# Nanobody design against a Nitrospira ribonuclease P protein

The target is the protein component of ribonuclease P, the enzyme that trims precursor tRNAs, from an unclassified Nitrospira. The binder is a 116-residue nanobody.

Target sequence: MRSHRDIQAVKDHGRRISTALFNLLACKMDHIPSRVGIIVGRRFGNAVRRNRAKRVFRDLVRDSHSGLVSGSGILVFPKRDVLSSSRTDLLQAWKAALARMSLLRPD

Starting nanobody: QVQLQESGGGLVQAGGSLRLSCAASGNTSSIVMSGWYRQAPGKEREFVAGIFDDLILYADSVKGRFTISRDNAKNTVYLQMNSLKPEDTAVYYCAALVEDDFEFYWGQGTQVTVSS

In silico complex, binder last:
């Protein structure tokens, strides 16, 4: 390794995780509070299904927002299986992904 | 599996404009994000602008000055850069995020230099 900064730059654009229920992308932002966006593309399904997925994740993000670290931009890309998953499974996957990416505040 | 070719970089005076282009080829139907990052000497690569399906996002430092757009027929993404400042000097990288492997693909980068 020629430089720690080279390694850090690669890690910043590679901060992402794929799960069975969603993909997650995080990037450094110059904002004090973190922001979360929910991206449901046209390939997901029709407008009714896309709006349902957005609503499911909007509720999930709202309930967990106070536990997020500051200064991160977070984008979540739901997969179709979220529409047939229990809230318990989704919440567990969501929290595990946030913890794995170090996006949760310490207690 | 996705190849990106940037063009349009160069030297421009402060206050000027420049338009970058990024042509994508390969498995372009799997792209869930197209966008631009930049890296100035001694700094980390930073997000500039991106299109995530129907959502367009800009870094705060370029909002109101830069406009990202897409021509789906040409599989090409553009970055119109207006009111350029010396601090916009950087190598600009076209980026695509592919859904199948959820990995970023990058162009070679194009130098933008803004002189005062």
């Amino acid at each position: 390794m020629r430089s720690h900064r080279d390694i850090q730059a690669v890690k910043d654009h590679g901060r992402r995780i794929s799960t069975a229920l969603f993909n997650l992308l995080a990037c450094k932002m110059d904002h004090i509070p973190s922001r979360v966006g929910i991206i449901v593309g046209r390939r997901f399904g029709n407008a009714v299904r896309r709006n349902r997925a957005k609503r499911v994740f909007r509720d999930l993000v709202r309930d967990s927002h106070s536990g997020l670290v500051s200064g991160s931009g977070i984008l979540v890309f739901p997969k179709r299986d979220v529409l047939s998953s229990s809230r318990t499974d989704l919440l567990q996957a969501w929290k595990a992904a946030l913890a794995r990416m170090s996006l949760l505040r310490p207690d | 599996q996705v190849q990106l070719q940037e063009s349009g970089g160069g030297l421009v005076q402060a206050g000027g404009s420049l338009r970058l282009s990024c042509a994508a080829s390969g498995n372009t139907s799997s792209i869930v994000m197209s966008g631009w990052y930049r890296q100035a000497p001694g700094k980390e690569r930073e997000f500039v602008a991106g299109i995530f399906d129907d959502l367009i996002l800009y870094a705060d430092s370029v909002k109101g000055r830069f406009t990202i757009s897409r021509d789906n027929a040409k599989n090409t993404v553009y970055l119109q850069m207006n009111s350029l400042k010396p601090e916009d000097t950087a190598v600009y990288y076209c980026a695509a995020l592919v859904e199948d492997d959820f990995e970023f693909y990058w162009g070679q980068g194009t130098q933008v230099t803004v002189s005062s």

The site centres on target strands bearing Leu25, Ile39, Leu75 and Phe77, with His13, Arg16, Arg42, Arg43 and Arg50 around them. Numbering is sequential along each chain and follows no antibody scheme.

All structures, and all judgements of whether binding rises, falls or holds, are computed rather than measured. Each variant is compared with the parent sequence, the best design up to that point.

## 1. Val32 to Ile

Changing Val32 to Ile in CDR1 has a neutral predicted effect. Both side chains rest against the target's Phe77, and although the pose shifts, the extra carbon finds no new partner. Val32 stays.

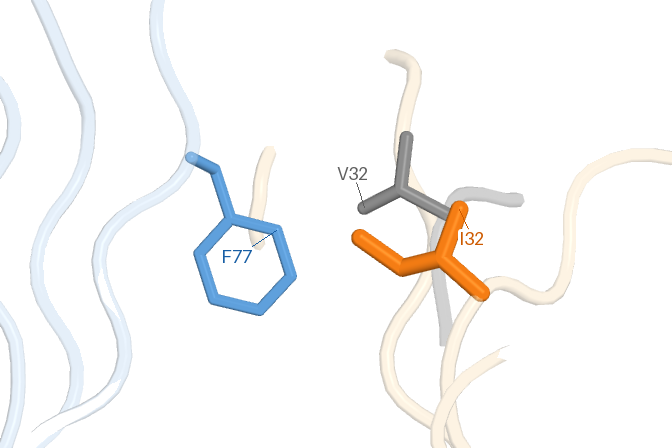
Val32 to Ile beside target Phe77, with the old side chain gray, the new one orange and target residues blue. Throughout, dashed lines are the polar contacts of just the one model drawn; the discussion ignores those that don't recur across predictions.

## 2. Val98 to Asp

For Val98 to Asp in CDR3, the predicted effect is positive. Neither residue touches the target consistently, so contacts do not explain the gain, though negative charge may suit this arginine-rich target. Asp98 joins the parent sequence.

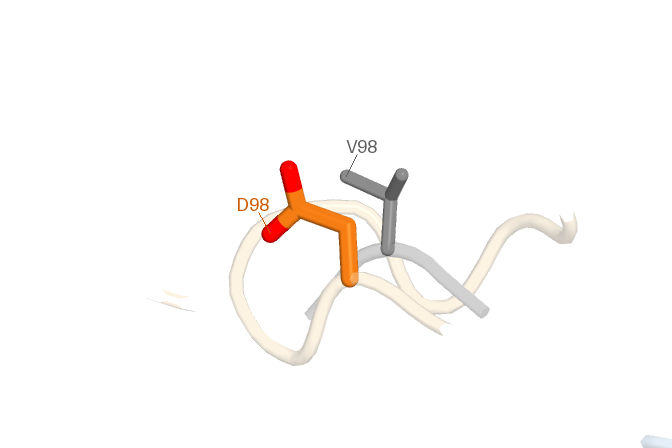
Val98 to Asp, with no target residue near enough to draw.

## 3. Asp53 to Glu and Leu97 to Met

Together, Asp53 to Glu in CDR2 and Leu97 to Met in CDR3 have a negative predicted effect. Asp53 forms a salt bridge with the target's Arg50, whereas Glu lies against Ile39 and Gly41, perhaps a poor setting for a charge. Met keeps the contact with target Phe77, and framework Asp60 gains one with target Asp30. Either mutation could be responsible, and both are dropped.

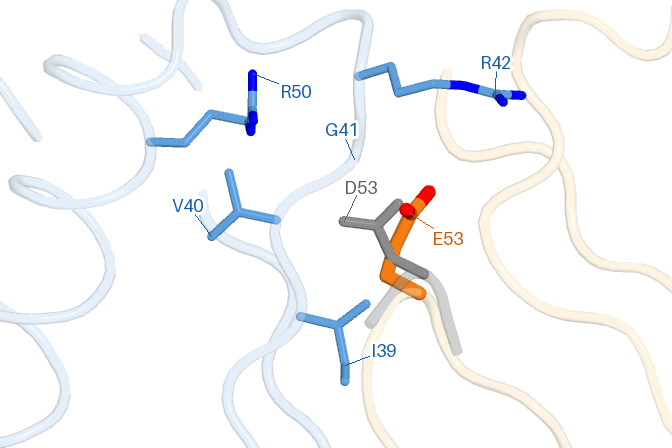
Asp53 to Glu with target Ile39, Val40, Gly41, Arg42 and Arg50.

## 4. Asp100 to His and Phe104 to Trp

The predicted effect of Asp100 to His with Phe104 to Trp, both in CDR3, is strongly negative. In the parent sequence, Asp100 pairs with the target's Arg43 and Phe104 sits against Arg16 and Leu25. The variant cannot be placed reliably. Lost charge, added bulk or both may be the cause, and neither mutation is kept.

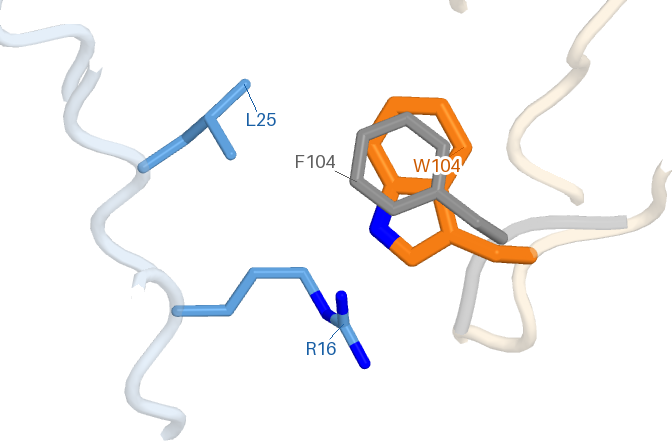
Phe104 to Trp, overlaid on the parent's pose, with target Arg16 and Leu25.

## 5. Val32 to Ile

With Asp98 now present, Val32 to Ile has a positive predicted effect and is carried forward. Valine reaches only the target's Phe77, while isoleucine also touches Ile39, plausibly burying more nonpolar surface. The contrast with variant 1 suggests that this mutation's value depends on the surrounding sequence and pose.

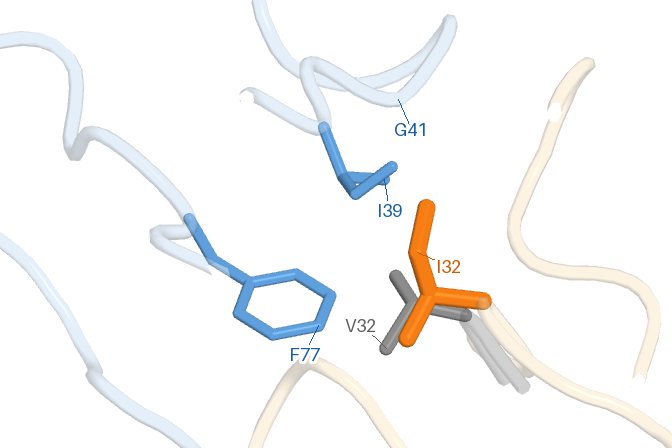
Val32 to Ile with target Ile39, Gly41 and Phe77.

## 6. Ile32 to Leu and Leu55 to Phe

Pairing Ile32 to Leu in CDR1 with Leu55 to Phe in CDR2 gives a negative predicted effect. Leu32 keeps the target's Phe77 but loses Ile39, which Phe55 touches just as Leu55 does. The pose shifts, separating binder Phe52 from Leu25, Asp53 from Arg50 and Leu57 from Leu75, while binder Glu99 gains a salt bridge with Arg43. The new shapes probably fit the hydrophobic patch less well, and the pair is discarded.

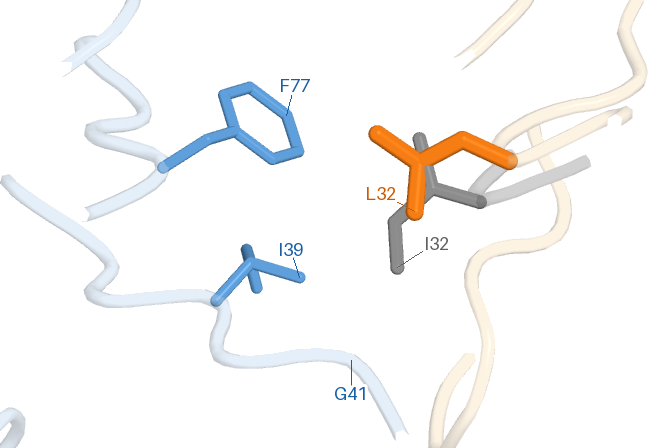
Ile32 to Leu with target Ile39, Gly41 and Phe77.

## 7. Ser34 to Arg and Asp53 to Val

Ser34 to Arg in CDR1 plus Asp53 to Val in CDR2 has a positive predicted effect. Position 34 makes no lasting target contact before or after. Position 53 trades its salt bridge with the target's Arg50 for nonpolar contact with Ile39, so that bridge appears dispensable. Binder Ile32 also reaches Gly41, and Glu99 pairs with Arg43. Better hydrophobic coverage is a plausible reason, but neither mutation is tested alone. Both enter the parent sequence.

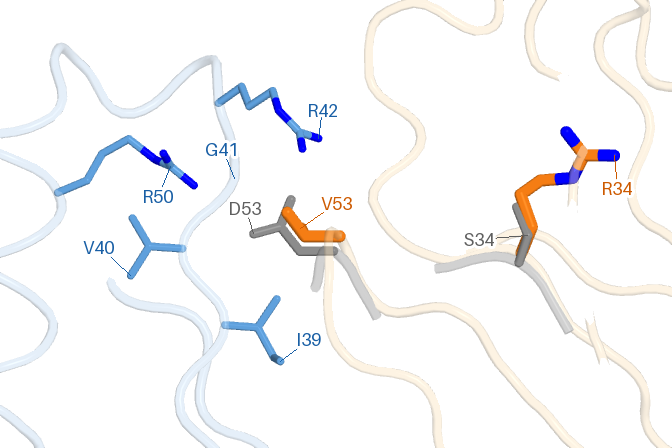
Asp53 to Val and Ser34 to Arg, with target Ile39, Val40, Gly41, Arg42 and Arg50.

## 8. Ser29 to Asp

Ser29 to Asp in CDR1 is neutral in its predicted effect. Either residue only grazes the target's Arg43, so the new charge yields no salt bridge. Framework Tyr37 loses contact with target His13, and Ser29 is retained.

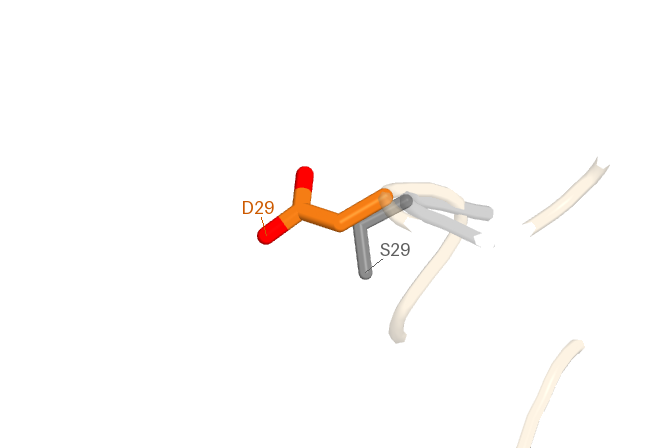
Ser29 to Asp, with no target residue within drawing range.

## 9. Asp101 to Ile

Predicted binding is essentially unchanged by Asp101 to Ile in CDR3. Neither side chain engages the target steadily. Elsewhere, binder Phe47 meets target Cys27 and binder Leu57 meets Met29, while the salt bridge from Glu99 to target Arg43 disappears. The parent sequence stands.

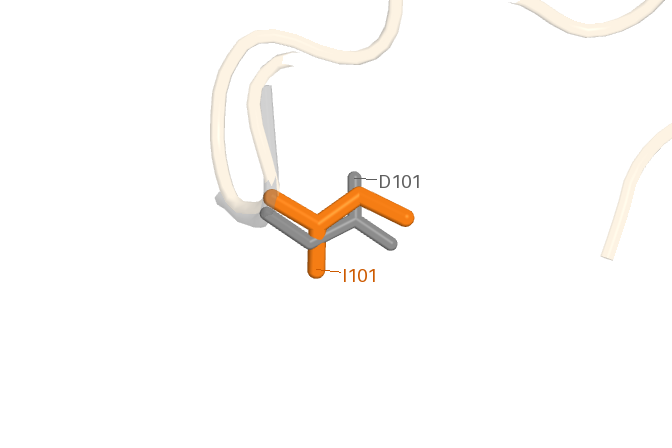
Asp101 to Ile, with no target residue close enough to show.

## 10. Ser29 to Asp and Asp101 to Ile

Combining Ser29 to Asp with Asp101 to Ile also gives a neutral predicted effect. Position 29 still only brushes the target's Arg43, and position 101 has no regular partner. Both seem peripheral, and the pair is not adopted.

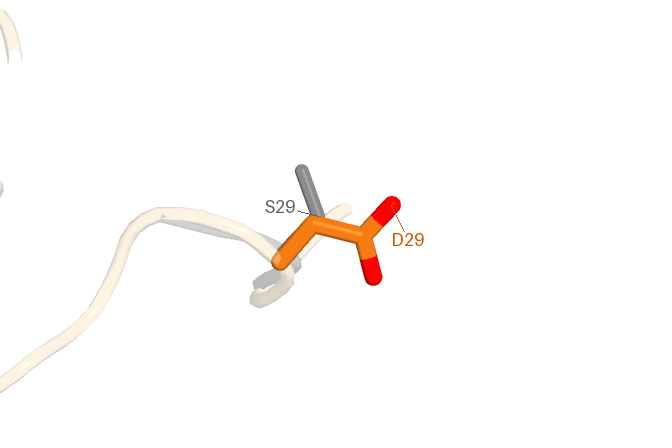
Ser29 to Asp in the double variant, with no target residue near enough to draw.

## 11. Glu99 to Trp

Glu99 to Trp in CDR3 has a strongly negative predicted effect and is rejected. The salt bridge with the target's Arg43 gives way to ring contacts with Phe77 and Lys79. Binder Val53 gains Gly41, but Ile32 loses both Ile39 and Gly41, and Tyr37 loses His13. Since variant 9 sheds the same bridge at no net cost, the bulky ring probably does harm by disturbing neighbouring packing.

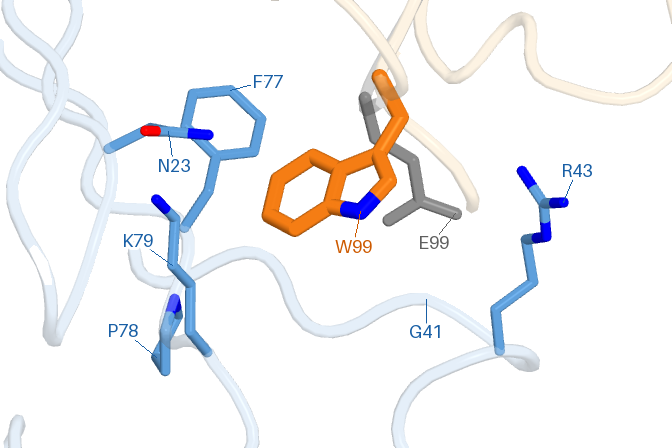
Glu99 to Trp with target Asn23, Gly41, Arg43, Phe77, Pro78 and Lys79.

## 12. Asp54 to Glu and Asp101 to Ile

The predicted effect is neutral for Asp54 to Glu in CDR2 alongside Asp101 to Ile. Asp54 forms a salt bridge with the target's Arg42 that the longer Glu does not maintain, and position 101 again lacks a steady contact. The pose shifts and binder Phe47 meets target Met29. Neither mutation is kept.

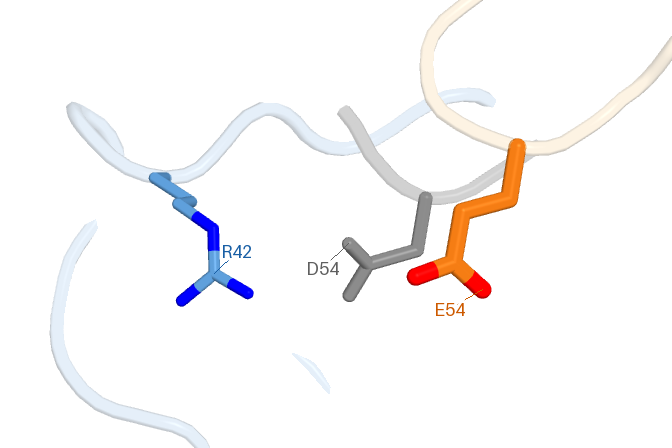
Asp54 to Glu in the double variant, with target Arg42.

## 13. Phe102 to Glu

For Phe102 to Glu in CDR3, the predicted effect is strongly negative. Phe102 nestles against the target's Arg16, Asn23, Leu24 and Phe77, and its backbone hydrogen-bonds to Arg16. With Glu, no dependable pose emerges. A charged side chain probably cannot replace the ring's broad packing, even near an arginine, so Phe102 stays.

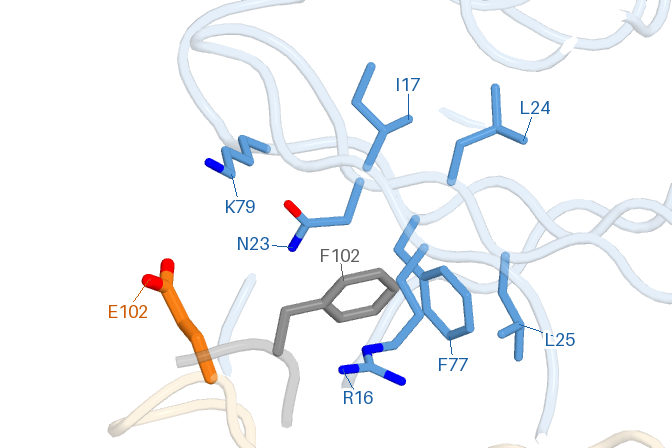
Phe102 to Glu, overlaid on the parent's pose, with target Arg16, Ile17, Asn23, Leu24, Leu25, Phe77 and Lys79.

## 14. Leu97 to Arg

Leu97 to Arg in CDR3 carries a strongly negative predicted effect. Leucine lies against the target's Phe77, whereas the arginine variant has no reliable placement. A long, positive side chain likely suits neither this nonpolar contact nor nearby target Arg16. Leu97 remains.

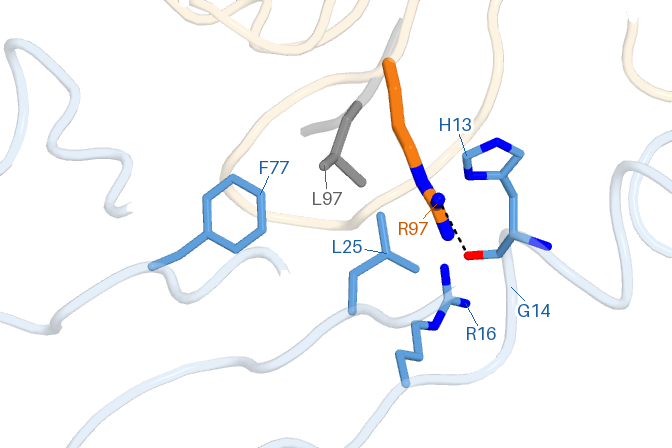
Leu97 to Arg with target His13, Gly14, Arg16, Leu25 and Phe77.

## 15. Leu57 to Phe and Phe102 to Tyr

Leu57 to Phe in CDR2 with Phe102 to Tyr in CDR3 is strongly negative in its predicted effect. In the parent sequence, Leu57 touches the target's Leu75 and Phe102 fits between Arg16 and Phe77. The variant's pose is too uncertain to interpret. A larger residue at 57 or a buried hydroxyl at 102 could each disrupt the fit, and both mutations are dropped.

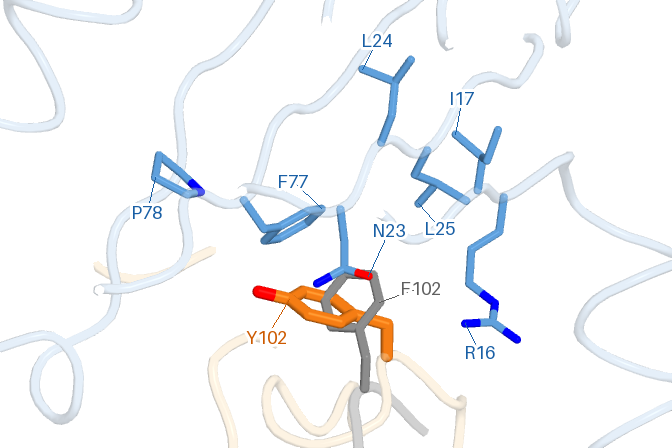
Phe102 to Tyr with target Arg16, Ile17, Asn23, Leu24, Leu25, Phe77 and Pro78.

## 16. Asp54 to Glu

On its own, Asp54 to Glu has a neutral predicted effect. The salt bridge with the target's Arg42 is again lost, as is binder Ile32's contact with Gly41, suggesting that neither contributes much. Asp54 is retained.

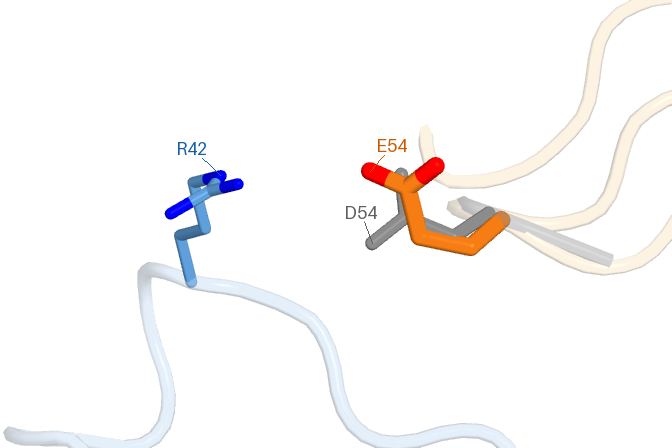
Asp54 to Glu with target Arg42.

## What the predictions favor

The best design is variant 7, carrying Val32 to Ile, Ser34 to Arg, Asp53 to Val and Val98 to Asp. Its predicted binding is far better than the starting nanobody's, and its modelled interface is moderately confident.

Final sequence: QVQLQESGGGLVQAGGSLRLSCAASGNTSSIIMRGWYRQAPGKEREFVAGIFVDLILYADSVKGRFTISRDNAKNTVYLQMNSLKPEDTAVYYCAALDEDDFEFYWGQGTQVTVSS

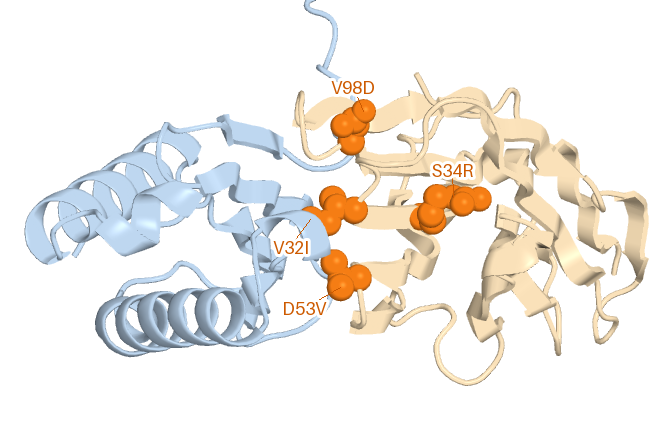
The final complex, with the target pale blue, the binder pale orange and side chains that differ from the start as orange spheres.

The predictions favor close hydrophobic coverage of the target's Ile39, Leu75 and Phe77. The binder supplies aliphatic side chains at Ile32, Val53, Leu55, Leu57 and Leu97, and an aromatic ring at Phe52. Phe102 spans target Arg16 to Phe77, while Phe104 covers Arg16 and Leu25.

Around this core, acidic binder residues meet target arginines: Asp54 with Arg42, Glu99 and Asp100 with Arg43, and Glu103 with Arg16. The bridges from positions 54 and 99 can each be lost without a net predicted cost. Asp98 is favored despite having no steady contact, while positions 29 and 101 tolerate the changes tried.

The clearest things to avoid are Arg at 97, Glu at 102 and Trp at 99. Larger aromatics at 55, 57, 102 and 104 also warrant caution, though each appears only in an unfavorable double variant.